User: The target is the MABP domain of mouse DENN domain-containing protein 4B.

Its sequence is: AEPITDVAVIARALGEEVPQGYTCIQTSAGGHPLELSAGLLGGTQPVICYRRGRDKPPLVELGVLYEGKERPKLGFQVLDTTPYSHSANLAPPGPGHPRTYLMYRRAAEGAGLHALGITDLCLVLPSKGEGTPHTYCRLPRNLNPGMWGPAVYLCYKVGL

The starting minibinder is: DAEEYLRRLLRRYGLEDASNEEILDQFIRVLSGDEPVSYEEYRETEEAFEYFLRERLGLEDKEEMRRFVREYRRRKR

This is the structural model for those sequences.
């Protein structure tokens, strides 16, 4: 499958549109509706989007950063803003939740365009009985850490 | 624990005999960040409020609770 070369987050509650060439994750791996930033009082309705291509080195690793808990490892880029310059926080707003961002690492330049890379993403809802899909890895941190919405986990697949 | 948090918070705020609206207004003030509290107090407030919404207002699940609170806030304006 064609590798993933870019990820973005958009804030639908702020009217942000899908960037050209991107696919947005609108449902869970099992086809259920999703709400990130699912707090009591409402949020920005962030949506994770990605682009596939062979025009640049692929992403090779994803992570979830809880702001203030750890620093990102060397080589990771933190996705803290949307393409429209708003916050890309995935968690509900408010003082009780750490700000939560995607982070990623791209294949080193010169590693070759055939390097092992991330080929797919999905979101799973344990509350709907969804497990990690076969051949995927699940990132351990809950993208929706508050108590008001369901836990959501990001899974990704690595391949050639 | 949630019931105990609710009892203690109502006592702390002087709302033990208050109307449901007075209780809603106070908890929303904390949970919105308008009244800053520690992380520990915020967590306790969340649990107490969920219990209040379920047990005193009869709301059955968290989706219903979110819908109710958001509508309540809109109407208070």

What is the site like?

Advisor: It consists of loops. The target offers hydrophobic side chains at Leu40, Leu41, Met147 and Trp148, a negative charge at Glu35, and a stretch rich in proline and glycine from Pro93 to His97. The starting binder meets them mainly with helices 3 and 4.

Every structure and binding outcome here comes from computation, not experiment. Each round applies replacements to the baseline, the best design so far.

User: What do Y42I, L53Y and R73K do?

Advisor: On binder helix 3, Tyr42 rests against target Pro95 and Gly96, and Leu53 against Trp148. On helix 4, Arg73 meets target Leu41. The variant ranks far worse and has no reliable placement. Losing a flat ring against proline may contribute, though simultaneous replacements cannot be separated.

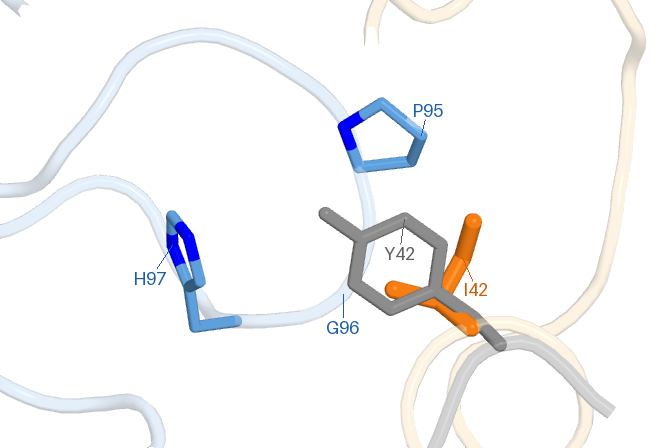
Y42I is shown with the old side chain gray, the new one orange, and target Pro95, Gly96 and His97 blue. Dashes in these pictures mark polar contacts in a single prediction; the discussion ignores those that don't recur across predictions.

User: What about K62L, R70M and R73N?

Advisor: All sit on helix 4. Lys62 touches target Met147 and Trp148 and hydrogen-bonds to the Met147 backbone. Arg70 forms a salt bridge with target Glu35, bonds to the Gly39 and Leu40 backbone and, like Arg73, touches Leu41. Predicted affinity falls. The new side chains still reach Trp148 or Leu41, but those polar bonds vanish. Methionine's inability to replace arginine's backbone bonds may matter.

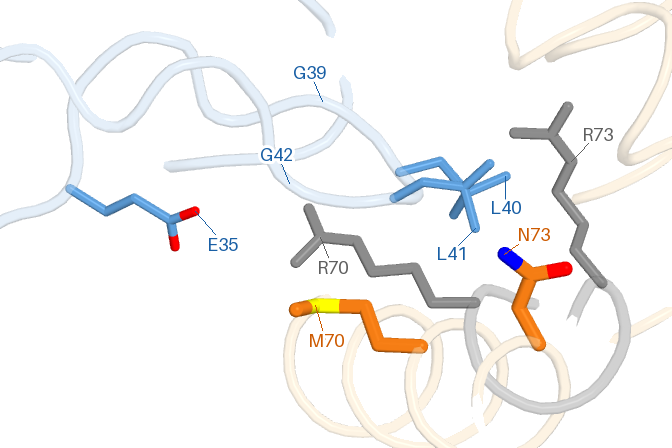
R70M and R73N appear with target Glu35 and Gly39 through Gly42.

User: And E50M, R66L and R73F?

Advisor: Glu50, on helix 3, lies against target Met147 and Trp148. Arg66, on helix 4, pairs with target Glu35 and touches Leu40 and Trp148, while Arg73 meets Leu41. This is a poorer predicted binder. The replacements keep the packing, but leucine cannot form the salt bridge, a plausible cost.

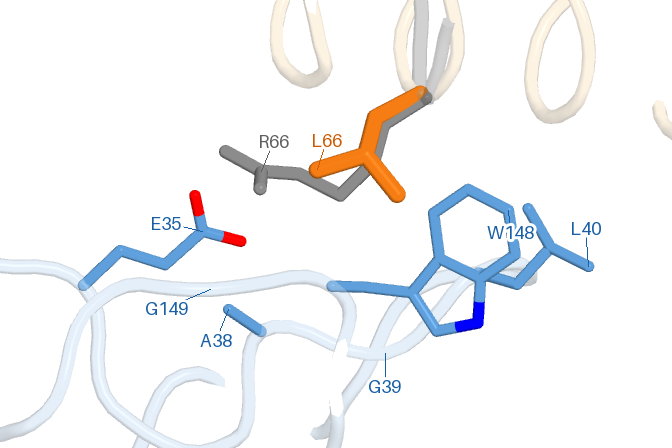
R66L is drawn with target Glu35, Leu40 and Trp148.

User: How do L31Y, E47I and R70Y fare?

Advisor: Leu31, on helix 2, grazes target Leu40 and Leu41, and Glu47, on helix 3, grazes Met147. Arg70 bonds to target Glu35 and the loop backbone. The design ranks far worse, with no dependable bound arrangement. The tyrosines may crowd the target's leucine loop.

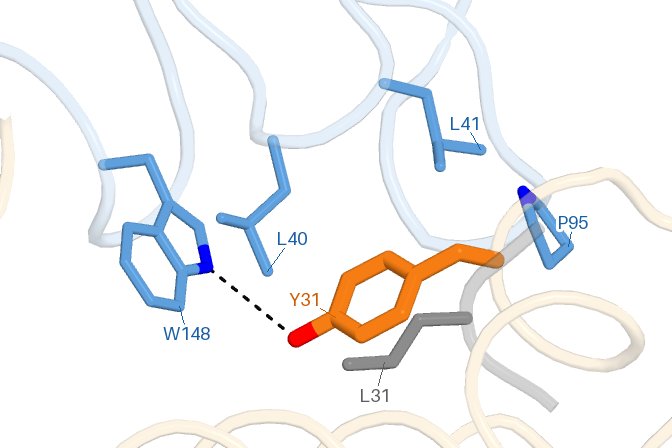
L31Y appears with target Leu40, Leu41, Pro95 and Trp148.

User: Suppose L31Y comes with E47Y and R70S.

Advisor: The same light contacts and Arg70 bonds are at stake. Predicted affinity falls steeply, and the binder's position is uncertain. Serine is small, so bulk at position 70 cannot explain both rounds. Losing arginine or adding Tyr31 could.

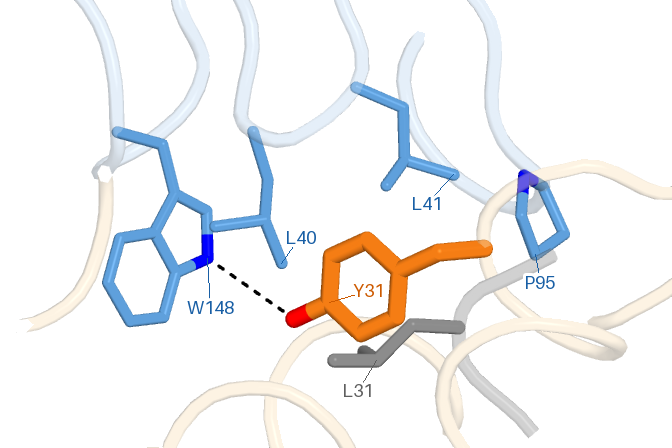
This round's L31Y is shown with target Leu40, Leu41, Pro95 and Trp148.

User: What about L31Y with V69F and R73Y?

Advisor: Val69, on helix 4, touches target Leu40, Arg73 touches Leu41, and Leu31 skims both. The variant is predicted to bind far more weakly. Its contacts cannot be trusted, but the added rings may overfill the space around those leucines.

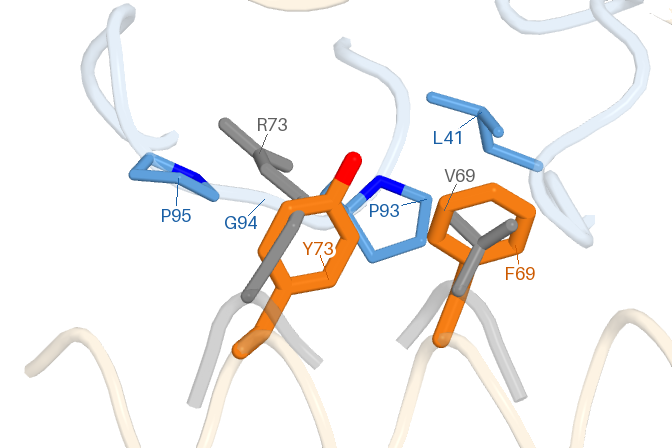
R73Y and V69F appear with target Leu41 and Pro93 through Pro95, with the old binder overlaid on the new pose.

User: What happens with Y42L, F49M and R66N?

Advisor: Tyr42 covers target Pro95 and Gly96. Phe49, on helix 3, and Arg66 both contact target Leu40 and Trp148, and Arg66 also pairs with Glu35. The set is predicted to be very damaging. No clear complex emerges, though short, neutral asparagine is probably a poor substitute for that arginine.

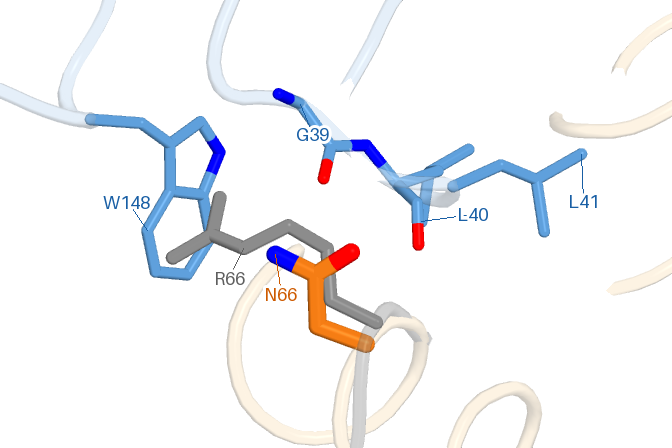
R66N is shown with target Gly39, Leu40, Leu41 and Trp148, with the old binder superimposed on the new pose.

User: And M65K, R66I, V69W and R73L?

Advisor: Along helix 4, Met65 touches target Trp148, Arg66 reaches Glu35, Leu40 and Trp148, Val69 meets Leu40, and Arg73 meets Leu41. This ranks far worse and lacks a credible pose. Possible costs include the removed salt bridge and a tryptophan squeezed into valine's space.

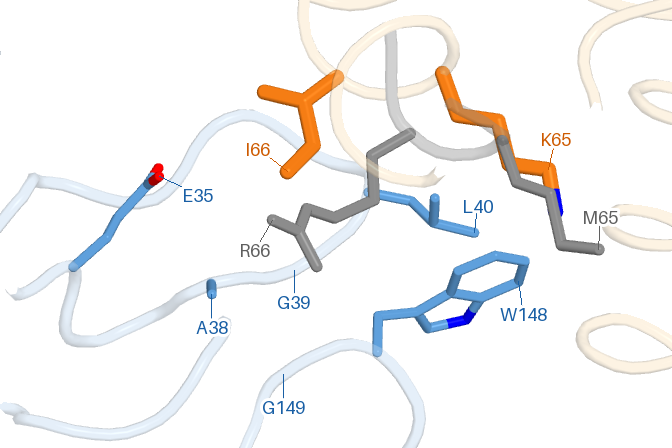
R66I and M65K appear with target Glu35, Leu40 and Trp148.

User: How about L31Y, Y42F and R70H?

Advisor: Leu31 brushes the target leucines, Tyr42 covers target Pro95 and Gly96, and Arg70 bonds to Glu35 and the leucine loop. Predicted affinity falls. The placement is too uncertain for contacts to explain why.

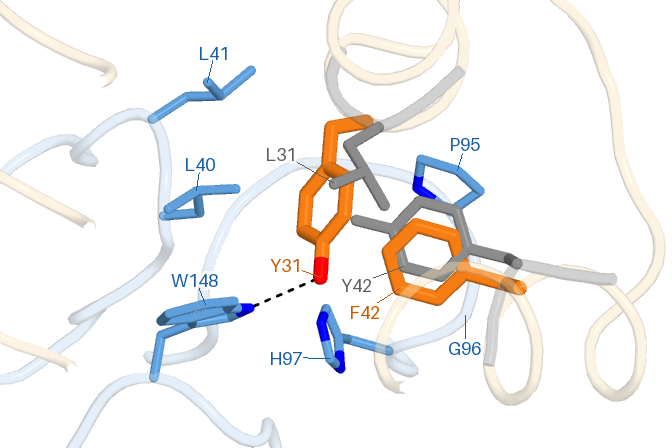
L31Y and Y42F are drawn with target Leu40, Leu41, Pro95 and Gly96.

User: What do Y39L, E50W, L53E and V69Y do?

Advisor: Tyr39, on helix 3, touches target Gly96. Glu50 meets target Met147 and Trp148, Leu53 meets Trp148, and Val69 meets Leu40. The result is a much poorer predicted binder, without a settled pose. A charge in place of Leu53, or large rings at 50 and 69, may disrupt hydrophobic packing.

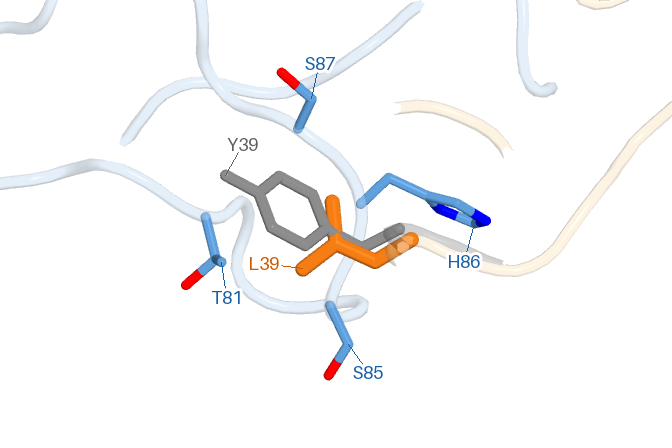
Y39L appears with target Thr81, Ser85, His86 and Ser87, with the old binder overlaid on the new pose.

User: And G33F, Y42F and E46M?

Advisor: Gly33, in a binder loop, just reaches target Pro95, and Tyr42 covers Pro95 and Gly96. Glu46, on helix 3, touches target Met147 and hydrogen-bonds to Trp148. The design ranks far worse, with unreliable geometry. Methionine would give up that hydrogen bond, and the loop may need glycine's flexibility.

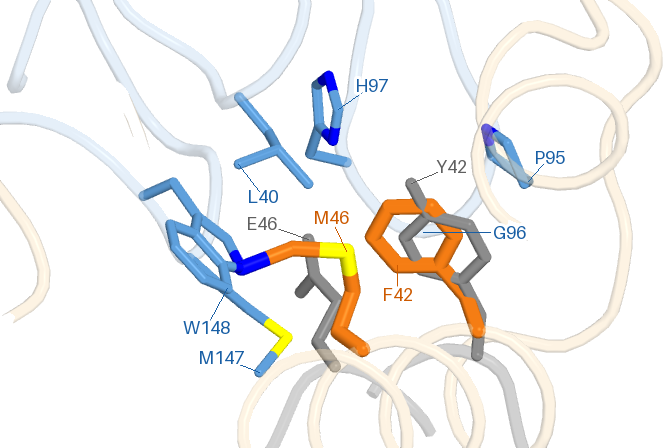
Y42F and E46M are shown with target Pro95, Gly96, Met147 and Trp148.

User: What about K62L, R70H and R73Y?

Advisor: Lys62 contacts target Met147 and Trp148, Arg70 bonds to Glu35 and the leucine loop, and Arg73 touches Leu41. The variant is predicted to bind more weakly. Leu62 retains only Trp148, and Tyr73 keeps Leu41. His70 bonds to the backbone of target Gly39, Leu40 and Gly42 but makes no salt bridge, while binder Arg66 slips off Leu40. Backbone bonds alone apparently do not suffice.

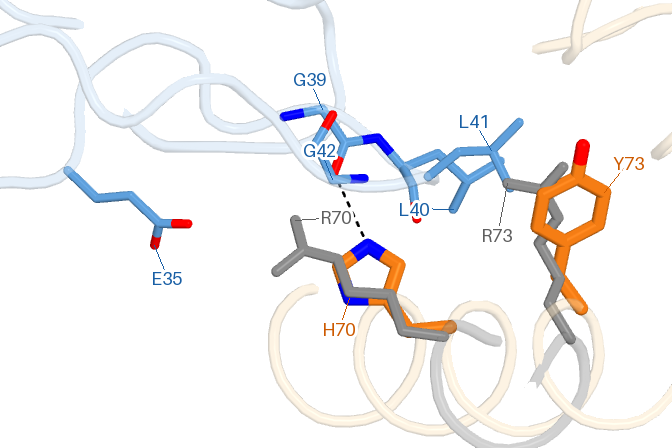
R70H and R73Y appear with target Glu35 and Gly39 through Gly42.

User: How do L31I, V69F and R73Y fare?

Advisor: Leu31 skims the target leucines, with Val69 on Leu40 and Arg73 on Leu41. Predicted affinity falls sharply, leaving no trustworthy pose. V69F and R73Y fare badly with either isoleucine or tyrosine at 31, which casts suspicion on that pair.

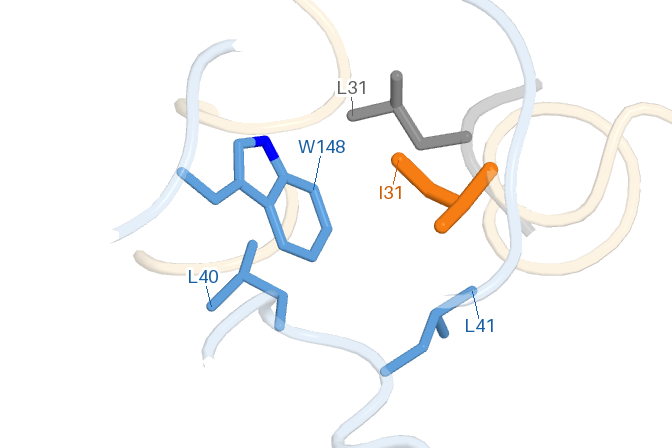
L31I is drawn with target Leu40, Leu41 and Trp148.

User: What happens with D34E, Y39P and E47R?

Advisor: The baseline is still the starting design. Its loop residue Asp34 has no lasting target contact, Tyr39 touches target Gly96, and Glu47 grazes Met147. This ranks better and becomes the baseline. Pro39 now rests on target Pro95, Glu34 stays uninvolved, and Arg47 only grazes Met147. Binder Arg43 gains target Gly96, while Arg70 loses its salt bridge, so that bridge seems dispensable. Proline may suit the start of helix 3 and help seat it against the target loop.

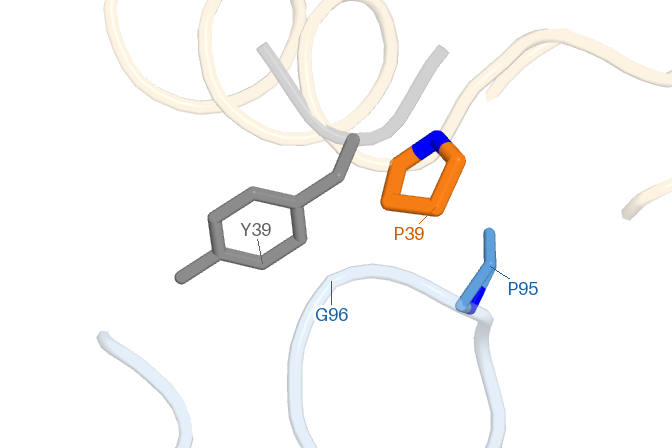
Y39P appears with target Pro95 and Gly96.

User: And V37Y, E46W and K62L?

Advisor: Val37, in a binder loop, brushes target Pro95. Glu46 and Lys62 both touch target Met147 and Trp148, bonding to Trp148 and the Met147 backbone respectively. The combination is predicted to be very damaging, and its pose is doubtful. Tryptophan, like methionine earlier, probably cannot replace Glu46 as a hydrogen-bond acceptor.

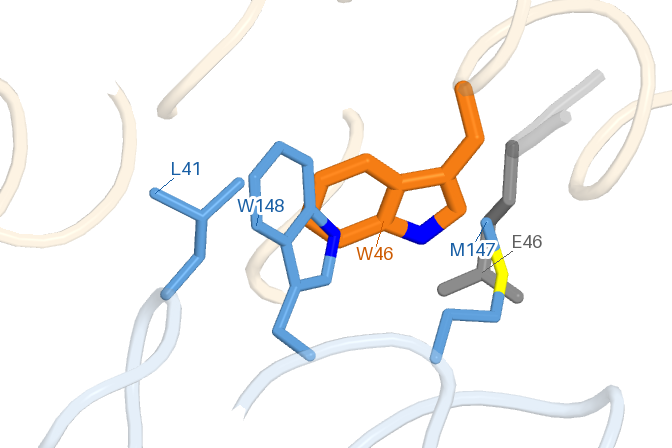
E46W is shown with target Leu41, Met147 and Trp148.

User: What about S38T, Y42F and E50A?

Advisor: Ser38, in a binder loop, makes no persistent contact. Tyr42 covers target Pro95 and Gly96, and Glu50 meets Met147 and Trp148. The set is predicted to be tolerated, ranking about the same, so the baseline stays. Phe42 keeps tyrosine's partners and adds target Gly94, Ala50 hardly reaches its neighbours, and binder Pro39 loses Pro95. Gains and losses may cancel.

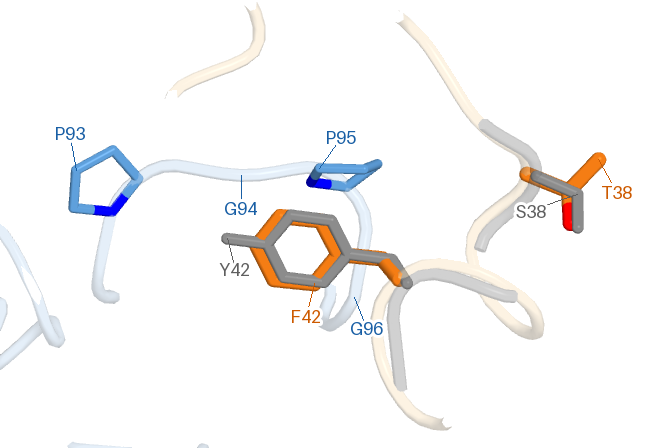
Y42F and S38T appear with target Pro93 through Gly96.

User: Suppose S38T comes with F49V and K62P.

Advisor: Ser38 has no regular partner, Phe49 lies against target Leu40, and Lys62 touches Met147 and Trp148, with a backbone bond to Met147. Predicted affinity rises, and all three replacements join the baseline. Thr38 stays uninvolved, Val49 only brushes Leu40, and Pro62 keeps Trp148 without the bond. Binder Ile28 and Leu31 gain target Leu41, and Tyr42 gains Gly94, though Glu46 leaves Met147. Smaller side chains may let helix 2 settle closer.

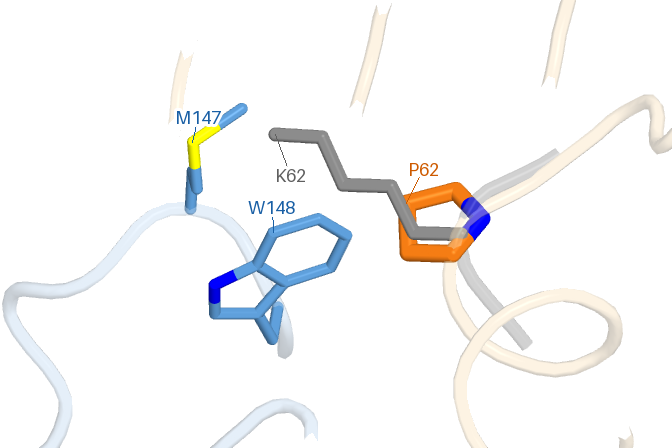
K62P is drawn with target Met147 and Trp148.

User: How about E46M, E50F, M65F and R73W?

Advisor: Glu46 hydrogen-bonds to target Trp148, which Glu50 and Met65 also touch. Glu50 additionally meets Met147, and Arg73 meets Leu41. This is a far poorer predicted binder, with no convincing placement. Removing the hydrogen bond while crowding Trp148 with rings is a possible cause.

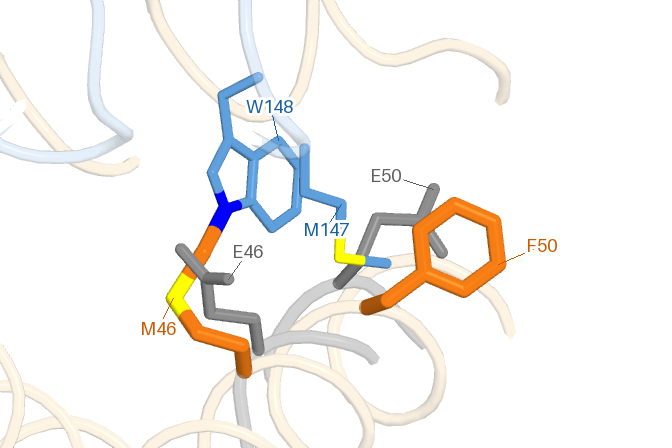
E46M and E50F appear with target Met147 and Trp148.

User: What do Y42F, R43I, E50A and D61S do?

Advisor: In this baseline, Tyr42 covers target Gly94 through Gly96 and bonds to the Pro93 backbone. Its helix neighbour Arg43 touches target Gly96 and bonds to its backbone. Glu50 meets target Met147 and Trp148, and binder loop residue Asp61 has no stable contact.

The variant is predicted to bind more tightly and becomes the baseline. Both backbone bonds go, but Phe42 lies on Gly94 and Pro95, Ile43 on Gly96, and Ala50 on Met147 and Trp148. Binder Leu31 gains target Leu40. Y42F and E50A were part of a neutral round earlier, so R43I, D61S or the changed surroundings may make the difference.

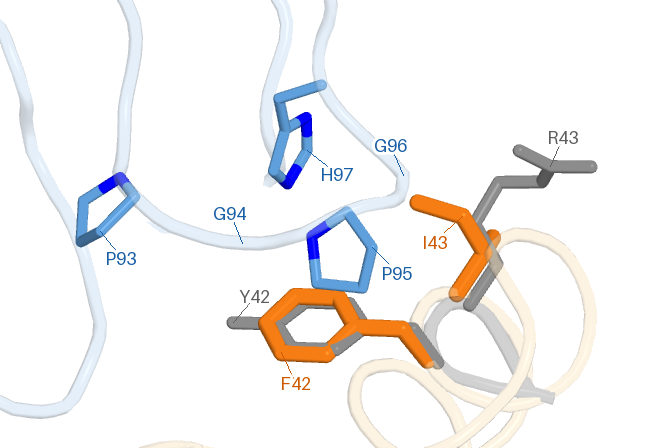
Y42F and R43I are shown with target Pro93 through His97.

User: Which design is best overall?

Advisor: This latest baseline, which ranks far better than the start and has a confidently predicted interface. It carries D34E, S38T, Y39P, Y42F, R43I, E47R, F49V, E50A, D61S and K62P.

Its sequence is: DAEEYLRRLLRRYGLEDASNEEILDQFIRVLSGEEPVTPEEFIETERAVAYFLRERLGLESPEEMRRFVREYRRRKR

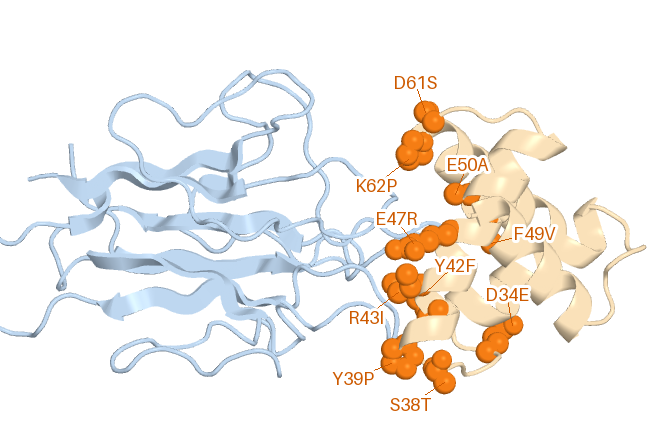
The whole final complex shows the target in pale blue and the binder in pale orange, with side chains that differ from the start as orange spheres.

User: What does this target want from a binder?

Advisor: The predictions favor compact packing around its loops, plus a few polar anchors. Replacements always come in groups here, so each positional preference is an inference.

Around target Leu40 and Leu41, they favor aliphatic binder residues: Ile28, Leu31, Val49, Leu53 and Val69, with Arg73 alongside Leu41. Around target Trp148, they favor small Ala50 and Pro62 and flexible Met65. Against target Gly94 through Gly96, they favor Pro39, Ile43 and an aromatic ring at 42.

The binder's polar anchors are Glu46, which hydrogen-bonds to target His97 and Trp148, and Arg66, which pairs with target Glu35 and bonds to the Gly39 backbone. Every round replacing either ranks worse. So does every round replacing binder Arg73 or Arg70, although Arg70 is not among the final contacts.

The predictions argue against removing those residues, and against bulky aromatics at binder positions 31, 50, 69 and 73, however hydrophobic the site looks.